The target was an RNA polymerase sigma-70 region 2 domain-containing protein from Micrococcales.

Target sequence, possibly a single domain: MSTDNEIIERSRESPGAFAEVFDRHARTVHRYAARRLDAGVADDVMSETFLVAFERRTAFDGSANALPWLLGIATNLIKKHAPLEARAWKGNFQC

Starting nanobody, numbered sequentially along the chain: QVQLQESGGGLVQAGGSLRLSCAASGNTFRNLLMGWYRQAPGKEREFVAAITRSGTANYADSVKGRFTISRDNAKNTVYLQMNSLKPEDTAVYYCASGFGAYWGQGTQVTVSS

The two are predicted to dock like this:
Amino acid sequence: MSTDNEIIERSRESPGAFAEVFDRHARTVHRYAARRLDAGVADDVMSETFLVAFERRTAFDGSANALPWLLGIATNLIKKHAPLEARAWKGNFQC
Amino acid sequence: QVQLQESGGGLVQAGGSLRLSCAASGNTFRNLLMGWYRQAPGKEREFVAAITRSGTANYADSVKGRFTISRDNAKNTVYLQMNSLKPEDTAVYYCASGFGAYWGQGTQVTVSS
Repeated sequence: MSTDNEIIERSRESPGAFAEVFDRHARTVHRYAARRLDAGVADDVMSETFLVAFERRTAFDGSANALPWLLGIATNLIKKHAPLEARAWKGNFQC
Repeated sequence: QVQLQESGGGLVQAGGSLRLSCAASGNTFRNLLMGWYRQAPGKEREFVAAITRSGTANYADSVKGRFTISRDNAKNTVYLQMNSLKPEDTAVYYCASGFGAYWGQGTQVTVSS
């Protein structure tokens, strides 16, 4: 079984190889975002995480496990979405 | 489980345009990230474009400014508008889910000079 580093290196020449990184980690990244955001926004954060990761795959540090890197990207995207979403929901109405 | 059906390929002269469509079945986890890849004879499959459900898109450098990916979430359909086509764009174009975890059957695009 290839490590995430081996897959990400291969994806530089064969971009379709990145699908394996997605398959391994997308559900975990989605669950991470869904604990912090509404479902529809969590869907977007998960997808954007992998687009950002793909775009930046040449900057990956070579670790055998890419999950910490992916969660770091997701955390930044959650911050981008959460402050506006949190203000809109929590500041406006009482249930 | 994802099923993908491409359409819209064909023969076009250089400088022309084509619009590809891809109907995706279901609202699966992989359909949150849809895209297009292409494969010319004797070459590796290469990334063309991807789009999230909310419309955030990414493109290969070779097609930026000429190709536009879009989606209609109500129809579960992804589109690739290809303008200013070149002979080098000749390939089988595949609709893809999850960076190519699932592929359609492909649609041939041939650009003659």

All structures and effects on binding were computed rather than measured, and may be mistaken.

The first mutant combined L32D in CDR1 with F99I in CDR3. L32 had rested on target D43 and M46, with a backbone hydrogen bond to S47, while F99 lay among target F18, A19, F22, F50, L51 and F54. The mutant ranked worse than the starting sequence. It could not be placed reliably on the target, so its contacts were unknown. A carboxylate near target D43 or a smaller side chain in the aromatic patch could each have been responsible.

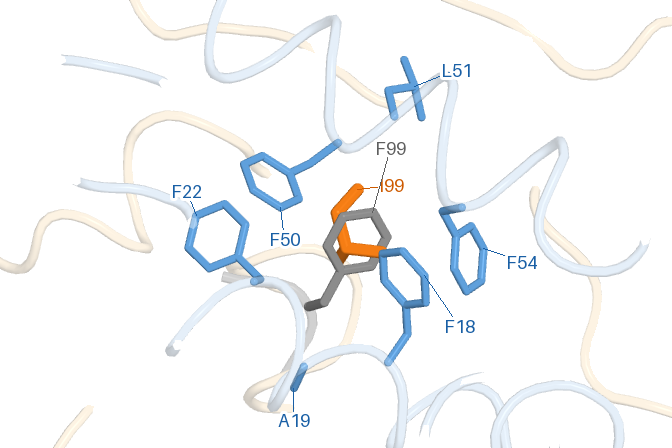
F99I among target F18, F22, F50 and F54, with the old side chain gray, the new one orange and target residues blue. Here and below, any dashes link polar atoms that lie close in one sampled model; only those that persist from model to model count as bonds in the text.

Next, F29W was paired with G98M. F29, in CDR1, had contacted target A26, R27, H30 and M46, and G98, in CDR3, only grazed A19 and F22. The pair was computed to be unfavorable. Again no dependable binding mode emerged, leaving it unclear whether either larger residue had crowded the interface.

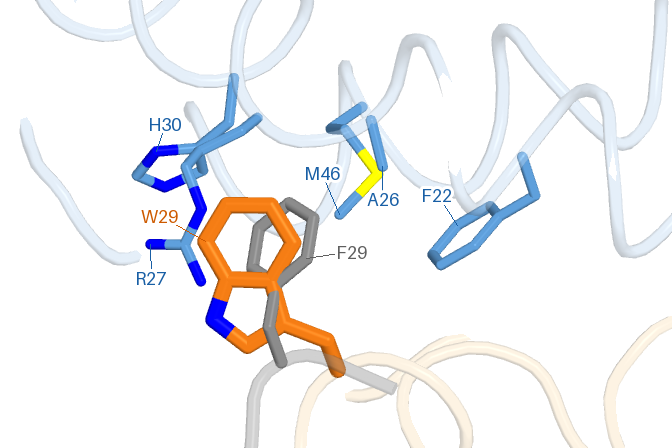
F29W beside target A26, R27, H30 and M46.

L32I and F99Y replaced the leucine against target D43 and M46 and the phenylalanine in the target's aromatic patch. Predicted binding was reduced. The mutant's position on the target was uncertain. Burying a hydroxyl among nonpolar residues may have been costly, although the branched isoleucine could also have fitted poorly.

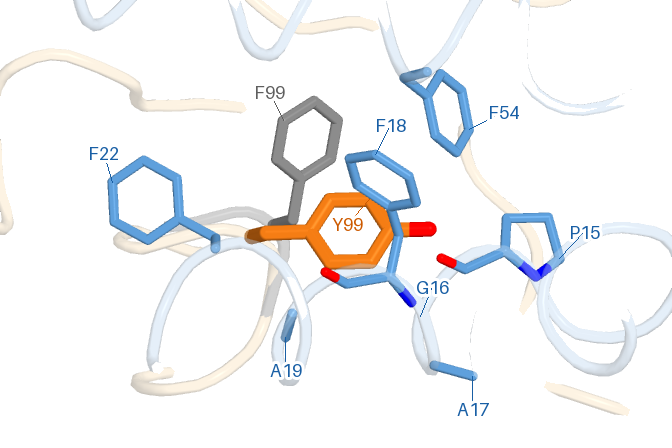
F99Y near target F18, A19, F22 and F54, with the mutant laid onto the earlier design's pose.

In CDR2, T52I and T56R were made together. T52 had touched target S47 and L51, and T56 had packed against and hydrogen-bonded to E48. The modelled interface improved, and this mutant became the parent sequence. I52 kept the old contacts and added target E48. R56 lay along target E48 and L51 and formed salt bridges with E48 and E55, despite approaching the like-charged K80. Binder F99 lost its contact with L51. More nonpolar surface and a positive charge probably suited this partly acidic helix, though their contributions were not separated.

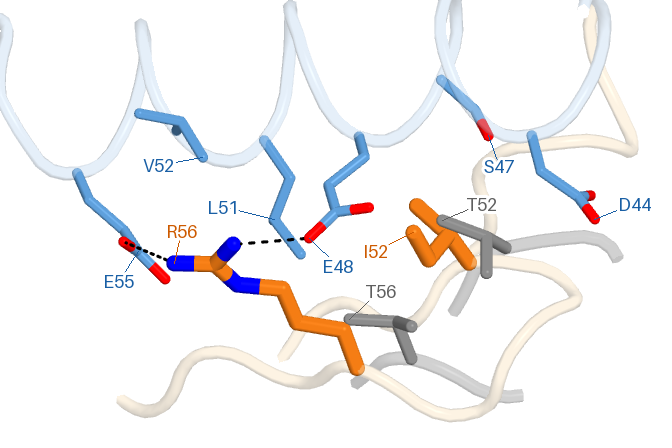
T52I and T56R against target S47, E48, L51 and E55.

R53E reversed the charge of a CDR2 residue that formed salt bridges with target D43 and D44. This edit was predicted to be deleterious. E53 found no stable partner, and binder I52 and R56 both lost target L51, although framework Y37 reached target F54. Repulsion from the aspartates was a likely cause.

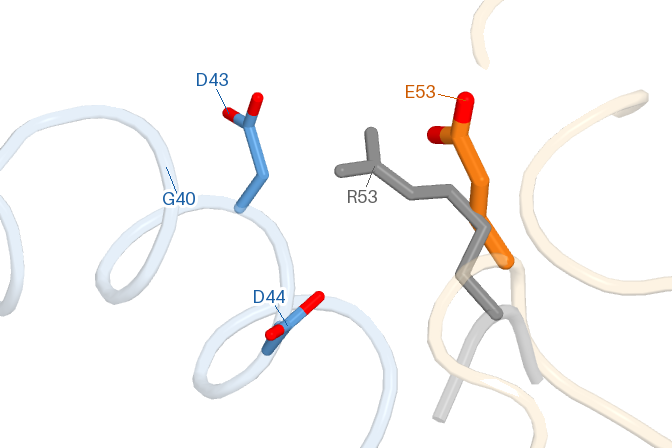
R53E near target G40, D43 and D44.

The following mutant carried N58S and G98Y. N58, in CDR2, had lain against target L51 and E55 and hydrogen-bonded to E55, while G98 brushed A19 and F22. It ranked worse than the parent sequence. S58 kept the packing but lost the hydrogen bond. Y98 met target F22 and D23, hydrogen-bonding to the latter, and binder F29 lost target A26. The tyrosine's new contacts apparently did not offset the shorter serine or its own bulk.

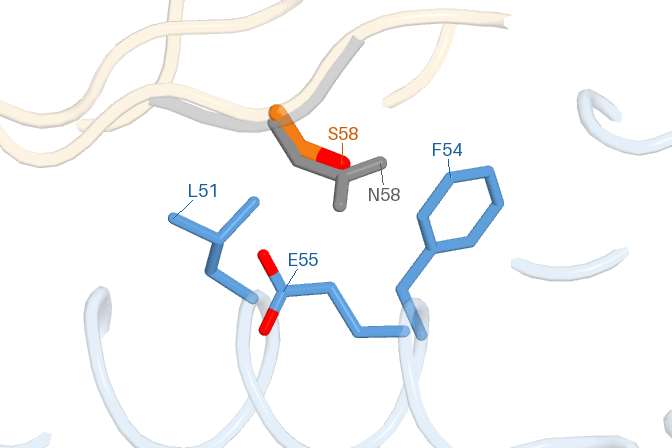
N58S beside target L51, F54 and E55.

L33I changed a CDR1 leucine that, in the parent sequence, touched target L51. Predicted binding was improved, and the edit was carried forward. I33 contacted target F22 and S47 instead, and binder R30 also came to rest on F22. Since the two side chains are isomers, the gain probably came from shape, with branching near the backbone fitting this spot better.

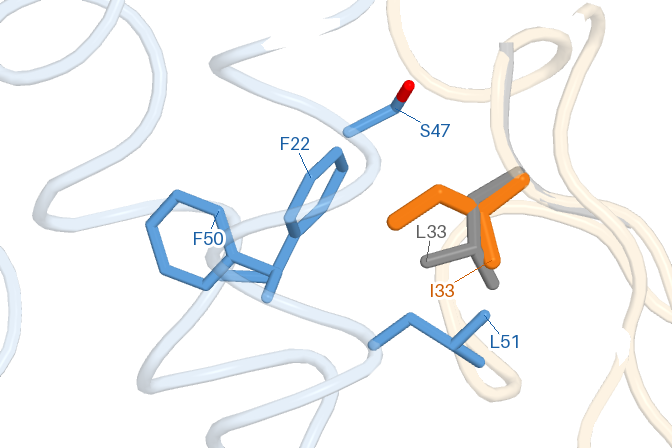
L33I among target F22, S47, F50 and L51.

I33Q was then combined with A101P. I33 had sat against target F22 and S47, while A101, in CDR3, scarcely reached A19 and D23. The modelled interface deteriorated sharply. Q33 touched target L51 instead, and P101 stayed peripheral. Binder F29 and R30 both lost target F22, though F29 gained H30, and binder R53 lost its salt bridge to D44. A polar amide may have disrupted packing around F22, but the proline could also have distorted CDR3.

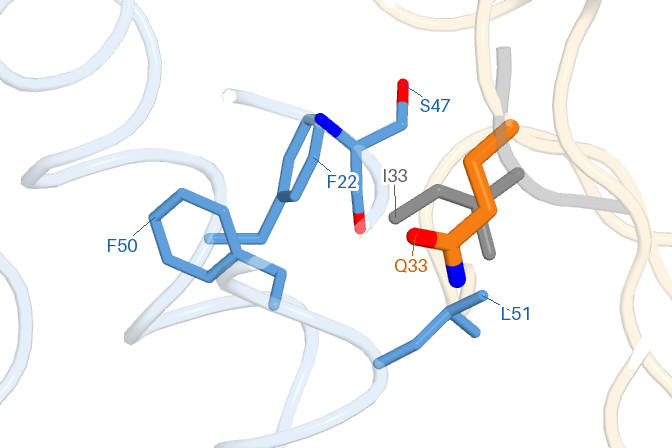
I33Q among target F22, S47, F50 and L51.

L32F and N58Y put aromatic rings where the leucine had touched target D43 and the asparagine had touched L51 and E55. Together they were computed to be unfavorable. F32 added target M46, while Y58 left E55, packed against E48 and L51 and hydrogen-bonded to E48. Contacts shifted elsewhere too: binder I52 traded L51 for D44, R53 lost its bridge to D44, and framework F47 lost P15. The extra bulk may have nudged the nanobody out of its better position.

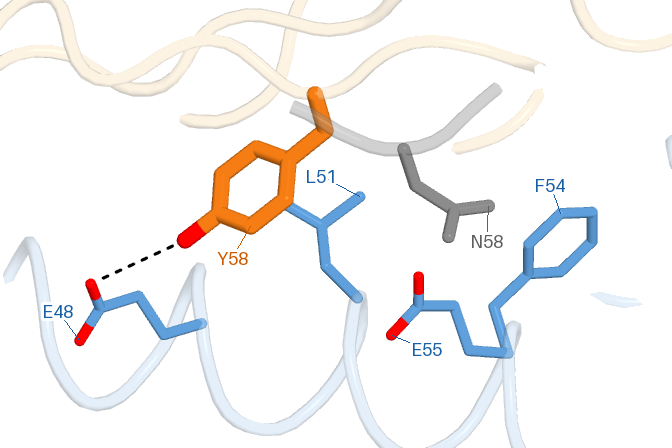
N58Y near target E48, L51, F54 and E55.

Another mutant joined R30F with F99I. R30, in CDR1, had packed against target F22 and formed a salt bridge with D23, and F99 had contacted F18, A19, F22, F50 and F54. It ranked far worse. F30 kept target F22 but could not pair with D23, and I99 no longer reached A19 or F22. Binder F47, I52 and R53 lost contacts as well. Both the missing charge and the less completely filled aromatic patch were plausible causes.

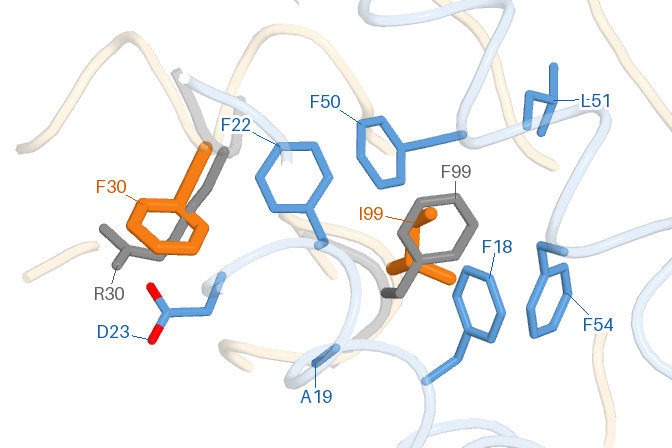
R30F and F99I with target F18, F22, D23, F50 and F54.

A57T and N58L altered neighboring CDR2 positions, where the alanine had only skimmed target L51 and the asparagine had rested on L51 and E55. The pair was predicted to be beneficial and entered the parent sequence. T57 remained marginal, whereas L58 added target F54 to the old contacts, and binder F99 regained L51. A medium-sized nonpolar residue at 58 may have extended the hydrophobic interface in a way serine and tyrosine had not, although no mutant tested it alone.

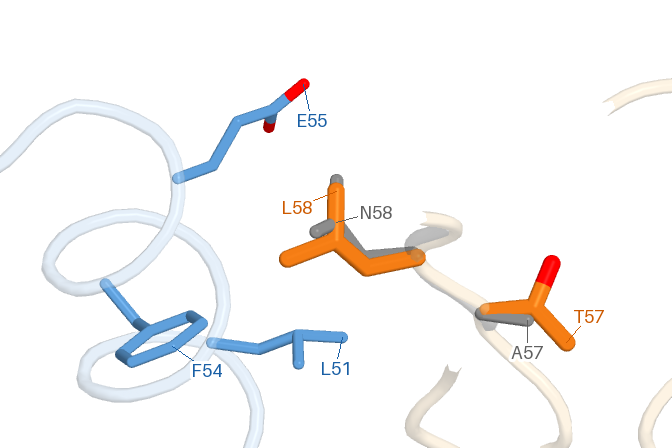
A57T and N58L beside target L51, F54 and E55.

A101E placed an acid where alanine had made only glancing contact with target A19 and D23. Predicted binding was reduced. E101 sat close to target D23, and the likely repulsion seemed to outweigh a regained contact between binder F99 and target A19.

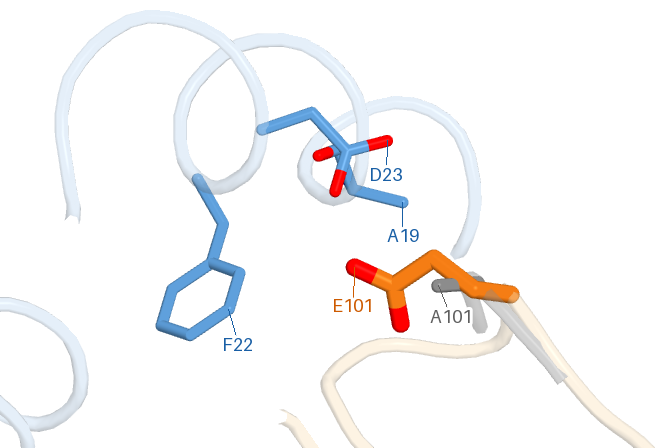
A101E near target A19, F22 and D23.

R53H came with S54M, both in CDR2. R53 had formed salt bridges with target D43 and D44 and a hydrogen bond to the G40 backbone, while S54 hardly touched D44. Predicted binding was essentially unchanged. H53 made no lasting contact, and M54 lay against target D44. Either the methionine compensated, or the arginine's bridges were worth little and the earlier glutamate had suffered mainly from its negative charge.

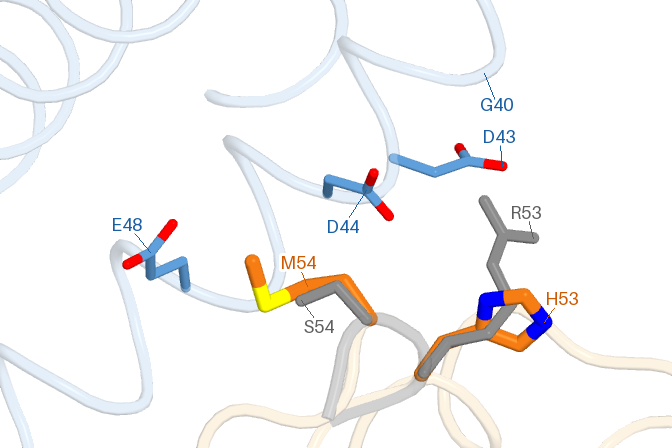
R53H and S54M near target G40, D43 and D44.

L32F was next paired with T57S. L32 had contacted target D43, and T57 lay at the fringe of L51. The mutant ranked about level with the parent sequence, which was kept. F32 again reached target M46 and S57 stayed marginal, while binder R53 lost its bonds to G40 and D44. Phenylalanine thus seemed tolerable at 32, suggesting that N58Y had been the greater liability in the earlier pairing.

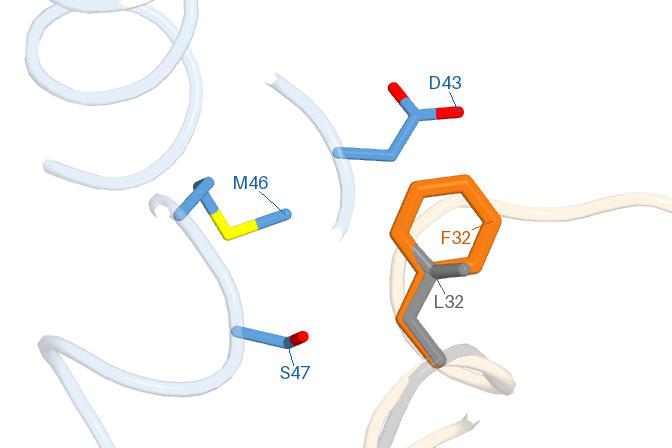
L32F beside target D43, M46 and S47.

F29W was combined with G100N. F29 had contacted target F22, A26 and R27, and G100, in CDR3, just brushed A19. The modelled interface deteriorated. W29 gave up target F22 while gaining H30 and M46, and binder R30 also lost F22. N100 touched target G16, and binder F99 gained A19. Weaker packing around F22 was one possible reason, but both tryptophan mutants had also replaced a CDR3 glycine, so the cause remained open.

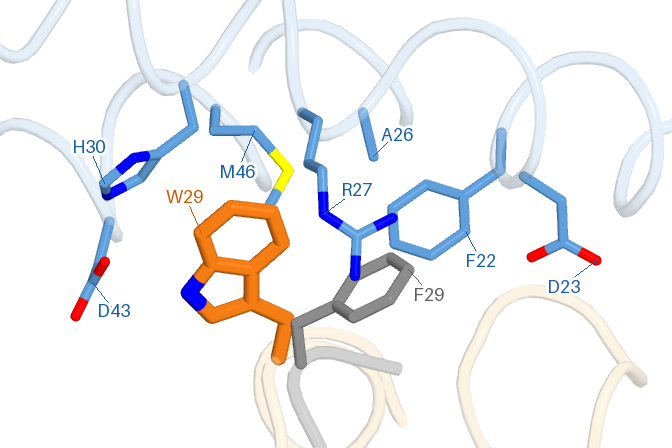
F29W among target F22, A26, R27, H30 and M46.

S54R lengthened a side chain that had only just reached target D44. The edit was predicted to be neutral and was not retained. R54 packed against D44 and formed a salt bridge with it, but binder R53 lost its bridge to D43. One ion pair had apparently been exchanged for another.

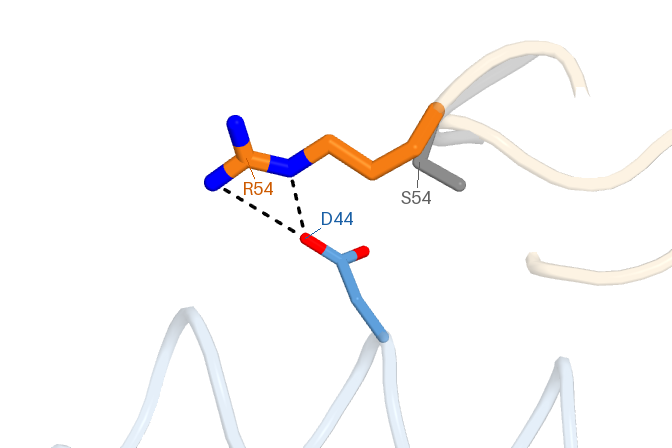
S54R beside target D44.

I33S and S54I replaced the isoleucine on target F22 and S47 and the serine at the edge of D44. Predicted binding was greatly reduced. S33 hydrogen-bonded to target D38 and touched W89, both outside the parent's site, indicating that the nanobody had moved. I54 had no consistent contact, and binder F29, R30 and R53 lost R27, F22 and D43, respectively. Because other residues had been tolerated at 54, loss of the nonpolar side chain at 33 was the likelier cause.

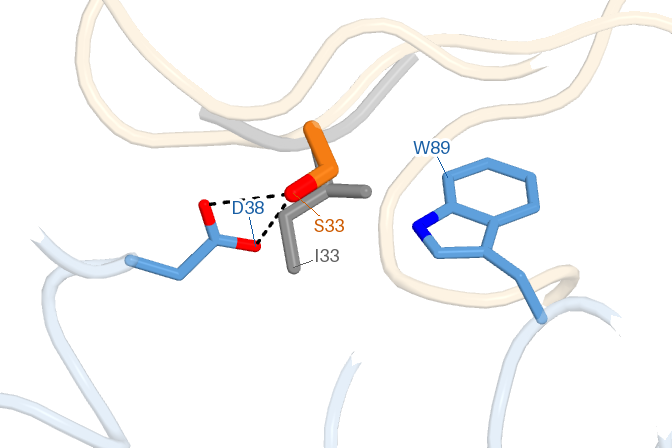
I33S with target D38 and W89, with the old binder laid onto the new pose.

The best design carried L33I, T52I, T56R, A57T and N58L. It ranked far better than the start and had a confidently modelled interface.

Final sequence: QVQLQESGGGLVQAGGSLRLSCAASGNTFRNLIMGWYRQAPGKEREFVAAIIRSGRTLYADSVKGRFTISRDNAKNTVYLQMNSLKPEDTAVYYCASGFGAYWGQGTQVTVSS

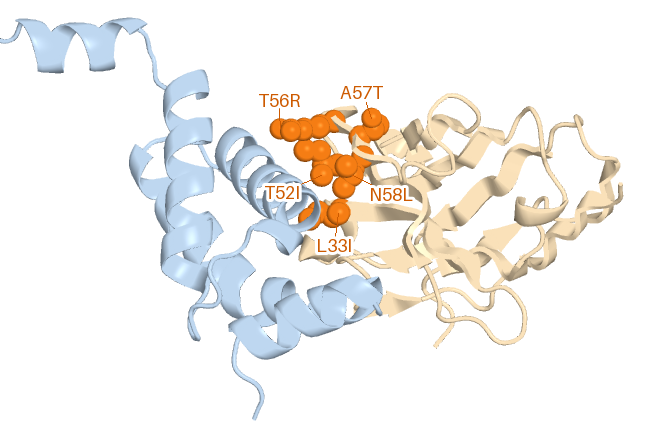
The final complex, with the target pale blue, the binder pale orange and side chains that differ from the start as orange spheres.

For this target, the predictions favored a well-fitted nonpolar center with positive charges around it. Binder F99 filled the patch of target F18, F22, F50, L51 and F54, and every mutant replacing it ranked worse, though each carried a second edit. Isoleucine at 33, against target F22 and S47, was the one gain isolated to a single edit. Binder F29 covered target F22, A26 and R27, while I52 and L58 supplied aliphatic packing around L51, and framework Y37, F47 and W103 rested on P15 and G16. Among the charges, the favored arrangement paired binder R30 with target D23, R56 with E48, and R53 with D43 and D44, although R53 appeared replaceable and positions 32, 54 and 57 allowed some variation.

The predictions most clearly disfavored acids at binder 53 and 101, which faced target aspartates. On the weaker evidence of paired edits, they also argued against polar residues at 33, tryptophan at 29, removing the charge at 30, serine or tyrosine at 58, and replacing the glycines on either side of F99.